# Fitting a nanobody to a polar surface on a DUF304 protein

How does a binder grip a surface that water already suits? This site, on a DUF304 domain-containing protein from Cytophagales, spreads acidic and polar side chains across strands and loops, with scattered hydrophobic footholds. A nanobody must repay the cost of displacing that water with well-placed hydrogen bonds, salt bridges and packing. All structures and binding effects here are computed, and none is measured.

Target sequence: MGITAYGERKDTIVISEQYLEIRGIRILYSELTNLVIYVDEYLGMSKEIYGIHHGGNNSIEFDRNGKSVLINYVIKNKQDFEKVNKLVNRIERNPDFKKNLRKI

Starting nanobody: QVQLQESGGGLVQAGGSLRLSCAVSGITFSRYIMYWYRQAPGKQRELVAIISRRGRPFYADSAKGRFTISRDNTKNTVYLQMDNLKPEDTAVYYCNAKRASGDYWGQGTQVTVSS

This is the structural model for those sequences.
Amino acid sequence: MGITAYGERKDTIVISEQYLEIRGIRILYSELTNLVIYVDEYLGMSKEIYGIHHGGNNSIEFDRNGKSVLINYVIKNKQDFEKVNKLVNRIERNPDFKKNLRKI
Amino acid sequence: QVQLQESGGGLVQAGGSLRLSCAVSGITFSRYIMYWYRQAPGKQRELVAIISRRGRPFYADSAKGRFTISRDNTKNTVYLQMDNLKPEDTAVYYCNAKRASGDYWGQGTQVTVSS
């Protein structure tokens, strides 16, 4: 199950339990190192007084084939935001990927 | 009110160095990925370097090995150290912070590299 998001160049990104899909190409989490999926905001999310609403982009970072990659993505609404958060939590808890995730 | 203020540009001879700074206010700086872009006259704005929230750098091919991006979250400032400058690096340099609903941009600082 994956959630569609938009990258910086308006490319479609799918975040699923086992892989990322970027421009139609599946990239397995097991192929990556230093993977971080940051879930920050969705379009139309309200700011709180005193800046409680955080001020960053959603992003995905990883190393693949000796290259470092950073991708911004946009989450369109609150429902998808909640789904992405739950999905990322499941990925982080998956023992198969412990070596692939970057410790915060 | 969000403000990104670049400084440190100027005229330098080829082979020289400059250090750009971007002071940021009005946002929670530590939560933002910070970007440096540049734009030469008559050309499209191009990415130079990115620094993640925790300080991991990413570089365009033209910058690798010569430029170093860094950040100091206690000073709300992002830096671009530019070494071994070439005339091709002549451009206005912009810092940028991205959001899902729109970007924040600085006013830019001019870098001119003479041969």

Numbering runs sequentially along each chain, without an antibody scheme. Residues belong to the nanobody unless assigned to the target. Each variant is built on the best design so far, the incumbent, and compared with it.

## 1. Tyr35→Thr + Arg53→Tyr + Ser101→Met

Tyr35 in CDR1 hydrogen-bonds to target Asn72. Arg53 in CDR2 packs on target Tyr38 and hydrogen-bonds to target Ser59 and the Asn57 backbone. Ser101 in CDR3 grazes target Leu43.

I read this combination as a predicted loss for binding. No reliable pose emerges. Threonine may fall short of target Asn72, and tyrosine cannot reproduce arginine's spread of hydrogen-bond donors.

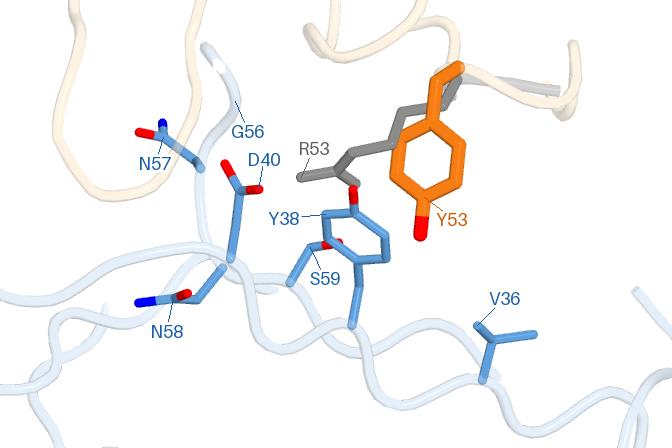
Arg53→Tyr near target Tyr38, Asn57 and Ser59, with the old side chain gray, the new one orange and target residues blue. Throughout, dashed lines are the polar contacts of just the one model drawn; the text goes by what most predictions agree on, which may be fewer bonds.

## 2. Tyr35→Asn + Ile50→Leu

Tyr35 reaches target Asn72, while Ile50 in CDR2 packs against target Leu70.

Versus the incumbent, this variant is predicted to be the weaker binder. Its placement is uncertain. Asparagine is polar but perhaps too short, and leucine's different branching could disturb the packing.

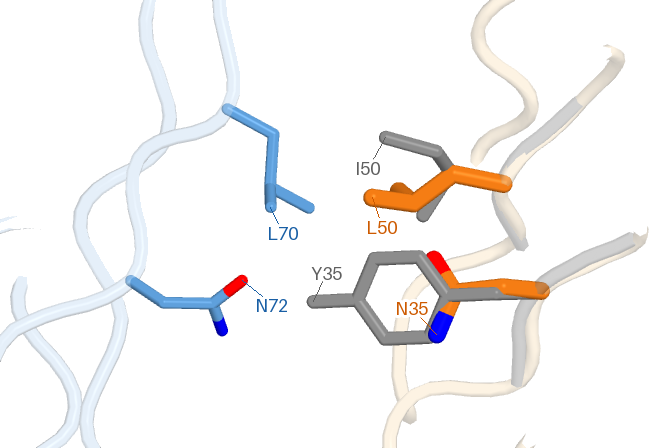
Tyr35→Asn + Ile50→Leu beside target Leu70 and Asn72.

## 3. Arg31→Asn + Tyr35→Phe

Arg31 in CDR1 brushes target Asp40 and the His54–Gly56 stretch. Tyr35 offers its hydroxyl to target Asn72.

After these mutations, predicted affinity is lower, and the docking is unresolved. Phenylalanine keeps the ring without the hydroxyl, suggesting that the hydrogen bond matters, though removing a positive charge near target Asp40 may also hurt.

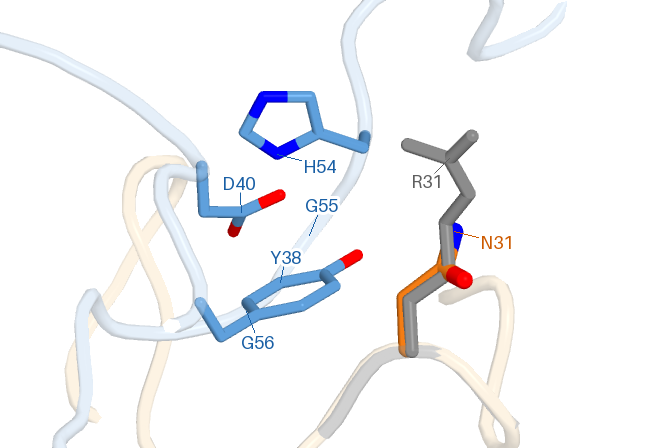
Arg31→Asn near target Asp40, His54, Gly55 and Gly56.

## 4. Ala100→Gly + Ser101→Pro

In CDR3, Ala100 packs on target Glu41 and bonds to it through its backbone. Ser101 lightly touches target Leu43.

For this variant, modelled binding strength shrinks. No dependable complex forms. Glycine loosens a backbone while proline constrains it, so either might reshape the loop.

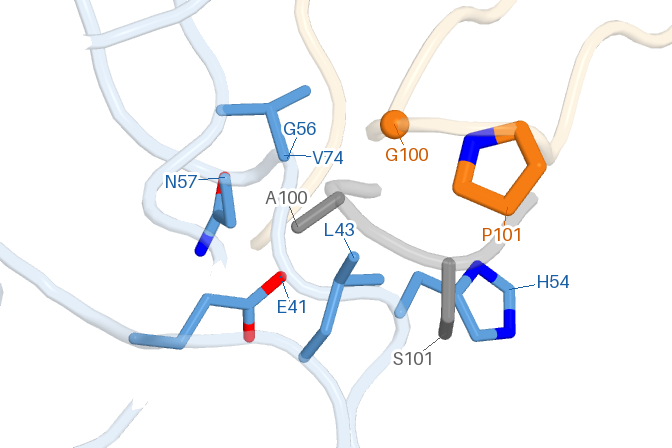
Ala100→Gly + Ser101→Pro near target Glu41, Leu43 and Val74.

## 5. Arg53→Leu + Arg56→Trp + Lys98→Ser

Arg53 contacts target Tyr38, Asn57 and Ser59. Arg56 in CDR2 forms a salt bridge with target Asp63 and hydrogen-bonds to target Ser68, close to the like-charged target Arg102. Lys98 in CDR3 pairs with target Glu8 and makes a backbone bond to target Asn57.

As I see it, the trio is a computed loss for binding. The pose is indeterminate, plausibly because so much positive charge disappears opposite an acidic surface.

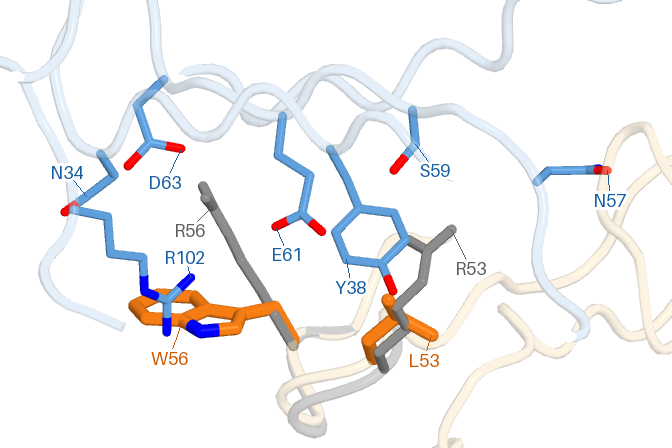
Arg53→Leu + Arg56→Trp near target Tyr38, Ser59, Glu61 and Asp63.

## 6. Tyr32→Asn + Tyr35→Lys

Tyr32 in CDR1 lies against target Gly55 and Gly56, hydrogen-bonding to the Gly55 backbone. Tyr35 bonds to target Asn72.

Against the incumbent, this variant is predicted to be the stronger binder, and it takes over. Asn32 only skims the glycines, but Lys35 still reaches target Asn72 and replaces Lys98 as the partner of target Glu8. Arg53 trades its hydrogen bonds for a salt bridge with target Asp40. The new charge pairing may outweigh the lost ring contact.

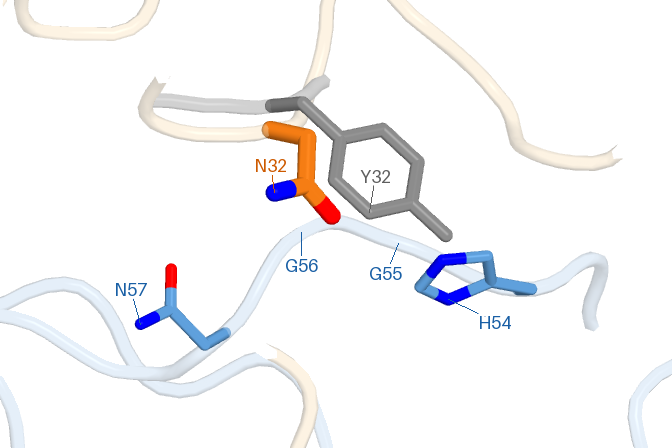
Tyr32→Asn beside target Gly55, Gly56 and Asn57.

## 7. Ile33→Phe + Arg54→Pro + Lys98→Asn

Ile33 in CDR1 rests on target Leu70. Arg54 in CDR2 grazes target Tyr38 and Ile104, and Lys98 now packs on target Asn57 and Asn72.

After these mutations, expected affinity is far lower. With no trustworthy pose, the cause is open: phenylalanine may crowd target Leu70, or proline may distort CDR2.

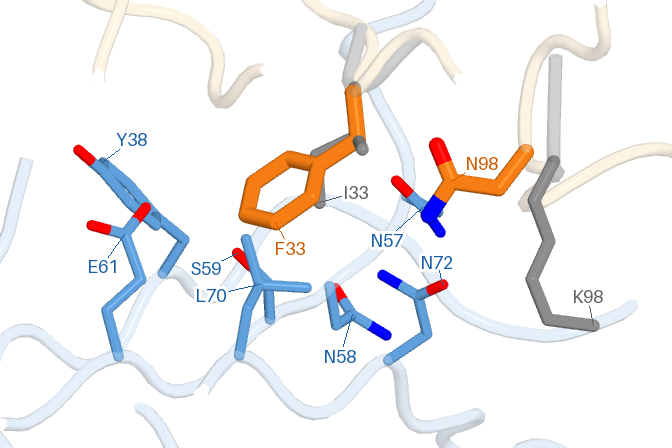
Lys98→Asn + Ile33→Phe near target Asn57, Leu70 and Asn72.

## 8. Asn32→Tyr + Arg54→Ser

Both positions make only glancing contact, Asn32 with target Gly55–Asn57 and Arg54 with target Tyr38 and Ile104.

For this variant, predicted binding strength grows, making it the incumbent. Tyr32 recovers its hold on the glycines. The pose shifts, and Ser54 hydrogen-bonds to target Glu61 through side chain and backbone, and to target Arg102 through backbone. Ser52 also engages target Glu61, although Lys35 loses target Asn72 and Arg56 loses target Ser68. A small, neutral residue probably lets CDR2 settle closer, but the restored tyrosine may share the credit.

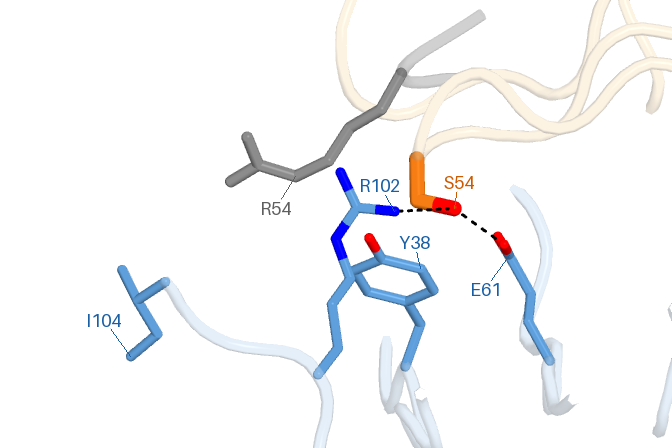
Arg54→Ser near target Tyr38, Glu61, Arg102 and Ile104.

## 9. Ile27→Leu + Ala100→Glu

Ile27 in CDR1 packs on target His53, and Ala100 sits against target Glu41.

I take this pair to be a large predicted loss for binding. No convincing arrangement appears. Repulsion between Glu100 and target Glu41 is a reasonable suspect, though the leucine is not tested separately.

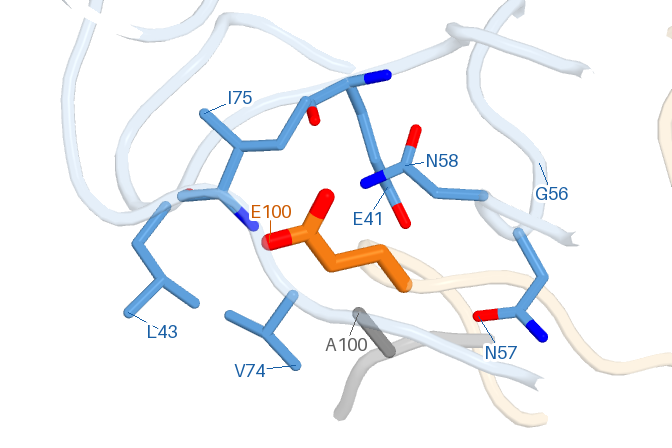
Ala100→Glu near target Glu41, Leu43 and Val74.

## 10. Ser54→Tyr + Ala100→His

Ser54 bonds to target Glu61 and Arg102, while Ala100's backbone bonds to target Glu41.

Versus the incumbent, this variant is expected to be much the weaker binder. In a shifted pose, Tyr54 contacts target Tyr38 and Asp40, and His100 packs on target Glu8, Gly56 and Val74. The old bonds at both positions vanish, along with Tyr32's grip on the glycines. Bulky rings seem to find new partners at the expense of the overall fit.

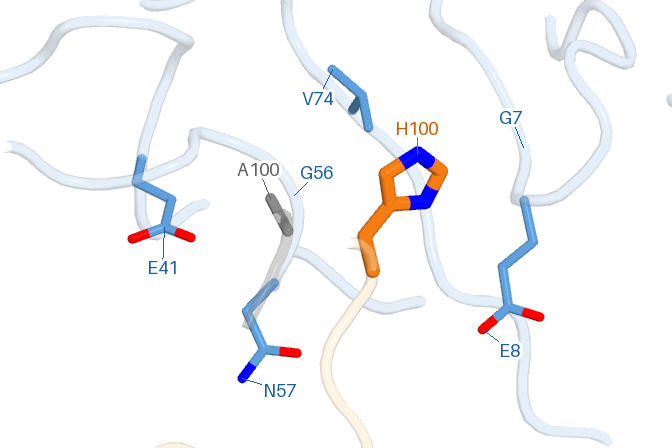
Ala100→His near target Glu8, Glu41, Gly56 and Val74.

## 11. Ile33→Val + Arg56→Lys

Ile33 packs on target Asn57 and Leu70. Arg56 now bridges target Glu61 and Asp63, packs on target Phe62 and bonds to the target's Asn34 backbone.

After these mutations, computed affinity is far lower, with no settled pose. Conservative swaps still change geometry: lysine lacks the broad guanidinium group that can serve several partners, and valine may leave a gap.

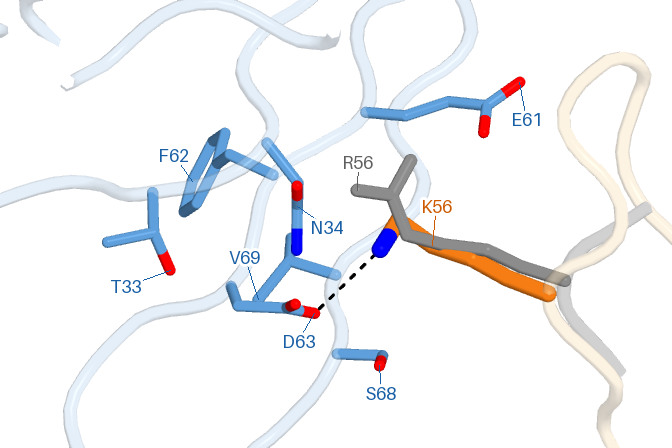
Arg56→Lys near target Asn34, Glu61, Phe62 and Asp63.

## 12. Arg53→Ser + Lys98→His

Arg53 packs on target Tyr38, pairs with target Asp40 and makes a backbone bond to target Glu61. Lys98 pairs with target Glu8 and leans on target Asn57.

For this variant, predicted binding strength shrinks sharply. The complex is poorly defined. Serine and the mostly neutral histidine probably cannot sustain either salt bridge.

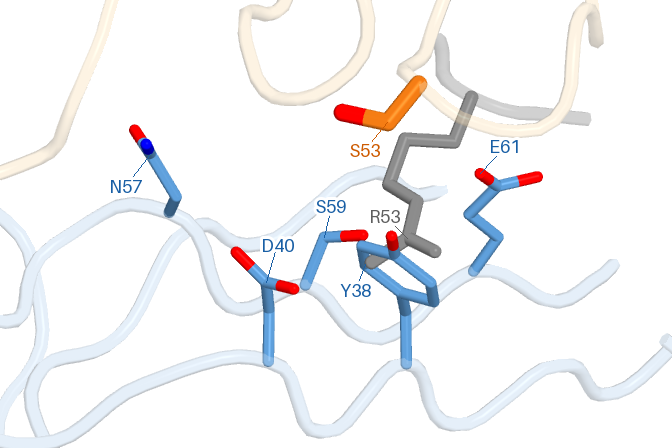
Arg53→Ser near target Tyr38, Asp40 and Glu61.

## 13. Ser54→Lys + Tyr104→Arg

Ser54 nestles against target Glu61 and Arg102. Tyr104 in CDR3 hydrogen-bonds to target His53.

To my eye, this pair is a major modelled loss for binding. No credible docking results. Lysine puts length and positive charge back near target Arg102, a possible conflict, and Tyr104's hydroxyl is gone too.

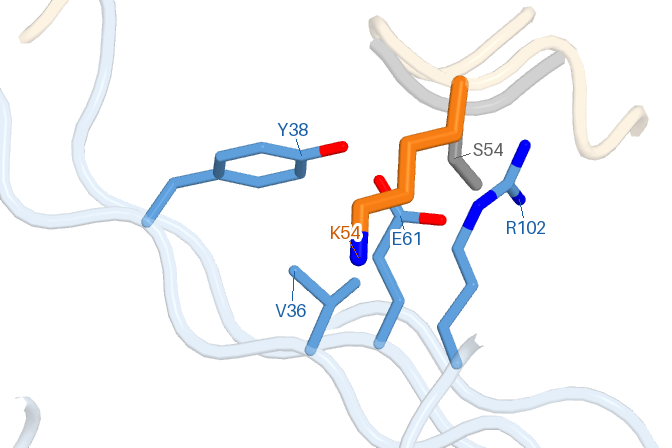
Ser54→Lys near target Tyr38, Glu61 and Arg102.

## 14. Arg53→Lys + Lys98→Tyr

Arg53 holds target Tyr38, Asp40 and Glu61, while Lys98 contacts target Glu8 and Asn57.

Beside the incumbent, this variant is predicted to be a far weaker binder. Lys53 keeps target Tyr38 and Asp40, but Tyr98 packs on target Asn72 and has no salt bridge. The pose moves, pulling Tyr32 off the glycines. Preserving charge at position 53 appears insufficient when the surrounding fit changes.

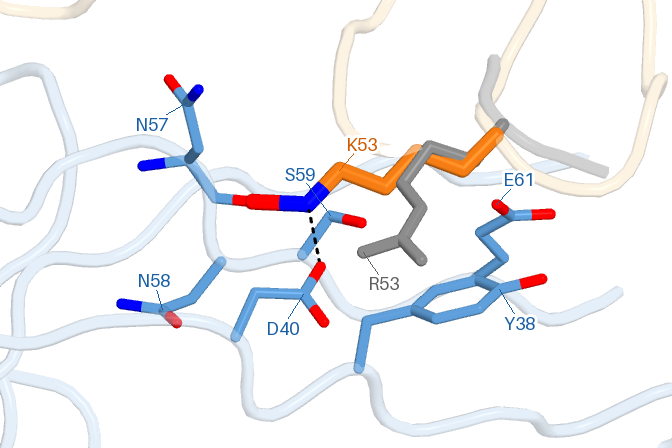
Arg53→Lys near target Tyr38, Asp40 and Asn57.

## 15. Met34→Leu + Lys35→Tyr + Pro57→Thr

Met34 and Lys35 in CDR1 and Pro57 in CDR2 have no persistent target contact in the incumbent.

After these mutations, predicted affinity is higher, and the variant becomes the incumbent. Tyr35 restores the hydrogen bond to target Asn72. Arg31, Ile33 and Arg53 gain hydrogen bonds to target Asn57, while Tyr32 loses its bond to target Gly55 and Ser54 its bond to target Arg102. Leu34 and Thr57 make no steady contact, so any contribution is presumably indirect, perhaps through loop shape.

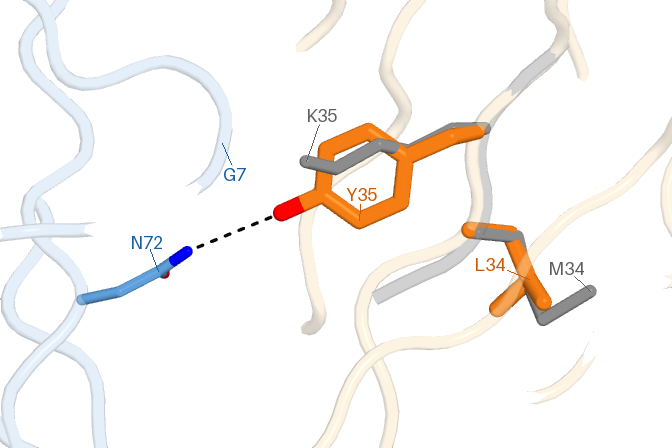
Lys35→Tyr + Met34→Leu with target Gly7 and Asn72.

## 16. Ile33→Ser + Arg56→Gln + Phe58→Leu

Ile33 packs on target Asn57 and Leu70, Arg56 bridges target Glu61 and Asp63, and Phe58 in CDR2 covers target Ser68 and Leu70.

For this variant, expected binding strength shrinks greatly, and no firm pose is found. The mutations likely thin the hydrophobic cover over target Leu70 while removing the charge facing the acidic pair.

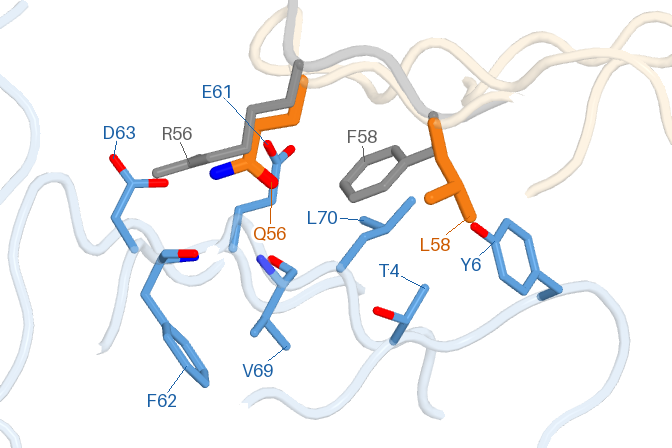
Arg56→Gln + Phe58→Leu near target Glu61, Asp63 and Leu70.

## What the predictions favor

The best design is variant 15, which carries Met34→Leu + Arg54→Ser + Pro57→Thr relative to the start. It is predicted to bind far better than the starting nanobody, and its modelled interface is confident.

Final nanobody: QVQLQESGGGLVQAGGSLRLSCAVSGITFSRYILYWYRQAPGKQRELVAIISRSGRTFYADSAKGRFTISRDNTKNTVYLQMDNLKPEDTAVYYCNAKRASGDYWGQGTQVTVSS

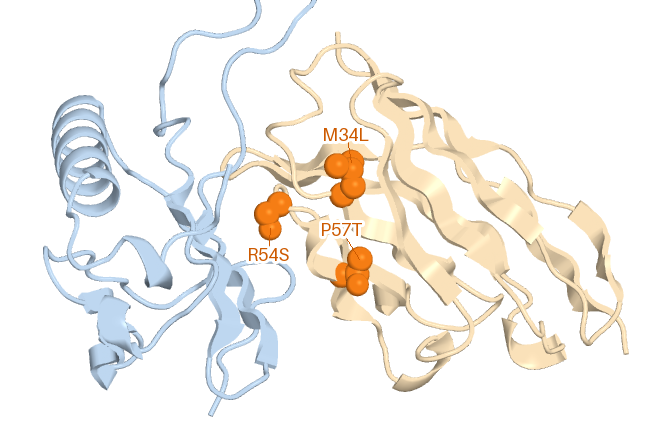
The final complex, with the target pale blue, the nanobody pale orange and side chains that differ from the start as orange spheres.

Every variant combines mutations, so preferences at single positions remain inferences. The predictions favor positive charge aimed at the target's acids: Arg31 and Arg53 at Asp40, Arg56 at Glu61 and Asp63, and Arg99 at Glu41. Small hydroxyl-bearing residues at binder positions 52 and 54 suit the close approach to target Glu61.

They also favor hydrophobic Ile33 and Phe58 over target Leu70, an aromatic Tyr32 against the glycine loop, and a long hydrogen-bonding side chain at position 35, here tyrosine, for target Asn72. The backbones of Arg31, Ile33 and Lys98 bond to target Asn57, so loop shape deserves protection.

The changes to avoid, by these predictions, are bulk at position 54, an acid or a ring in place of Ala100, a short side chain at position 35, and replacement of Arg53, Arg56 or Lys98, even where the charge is kept.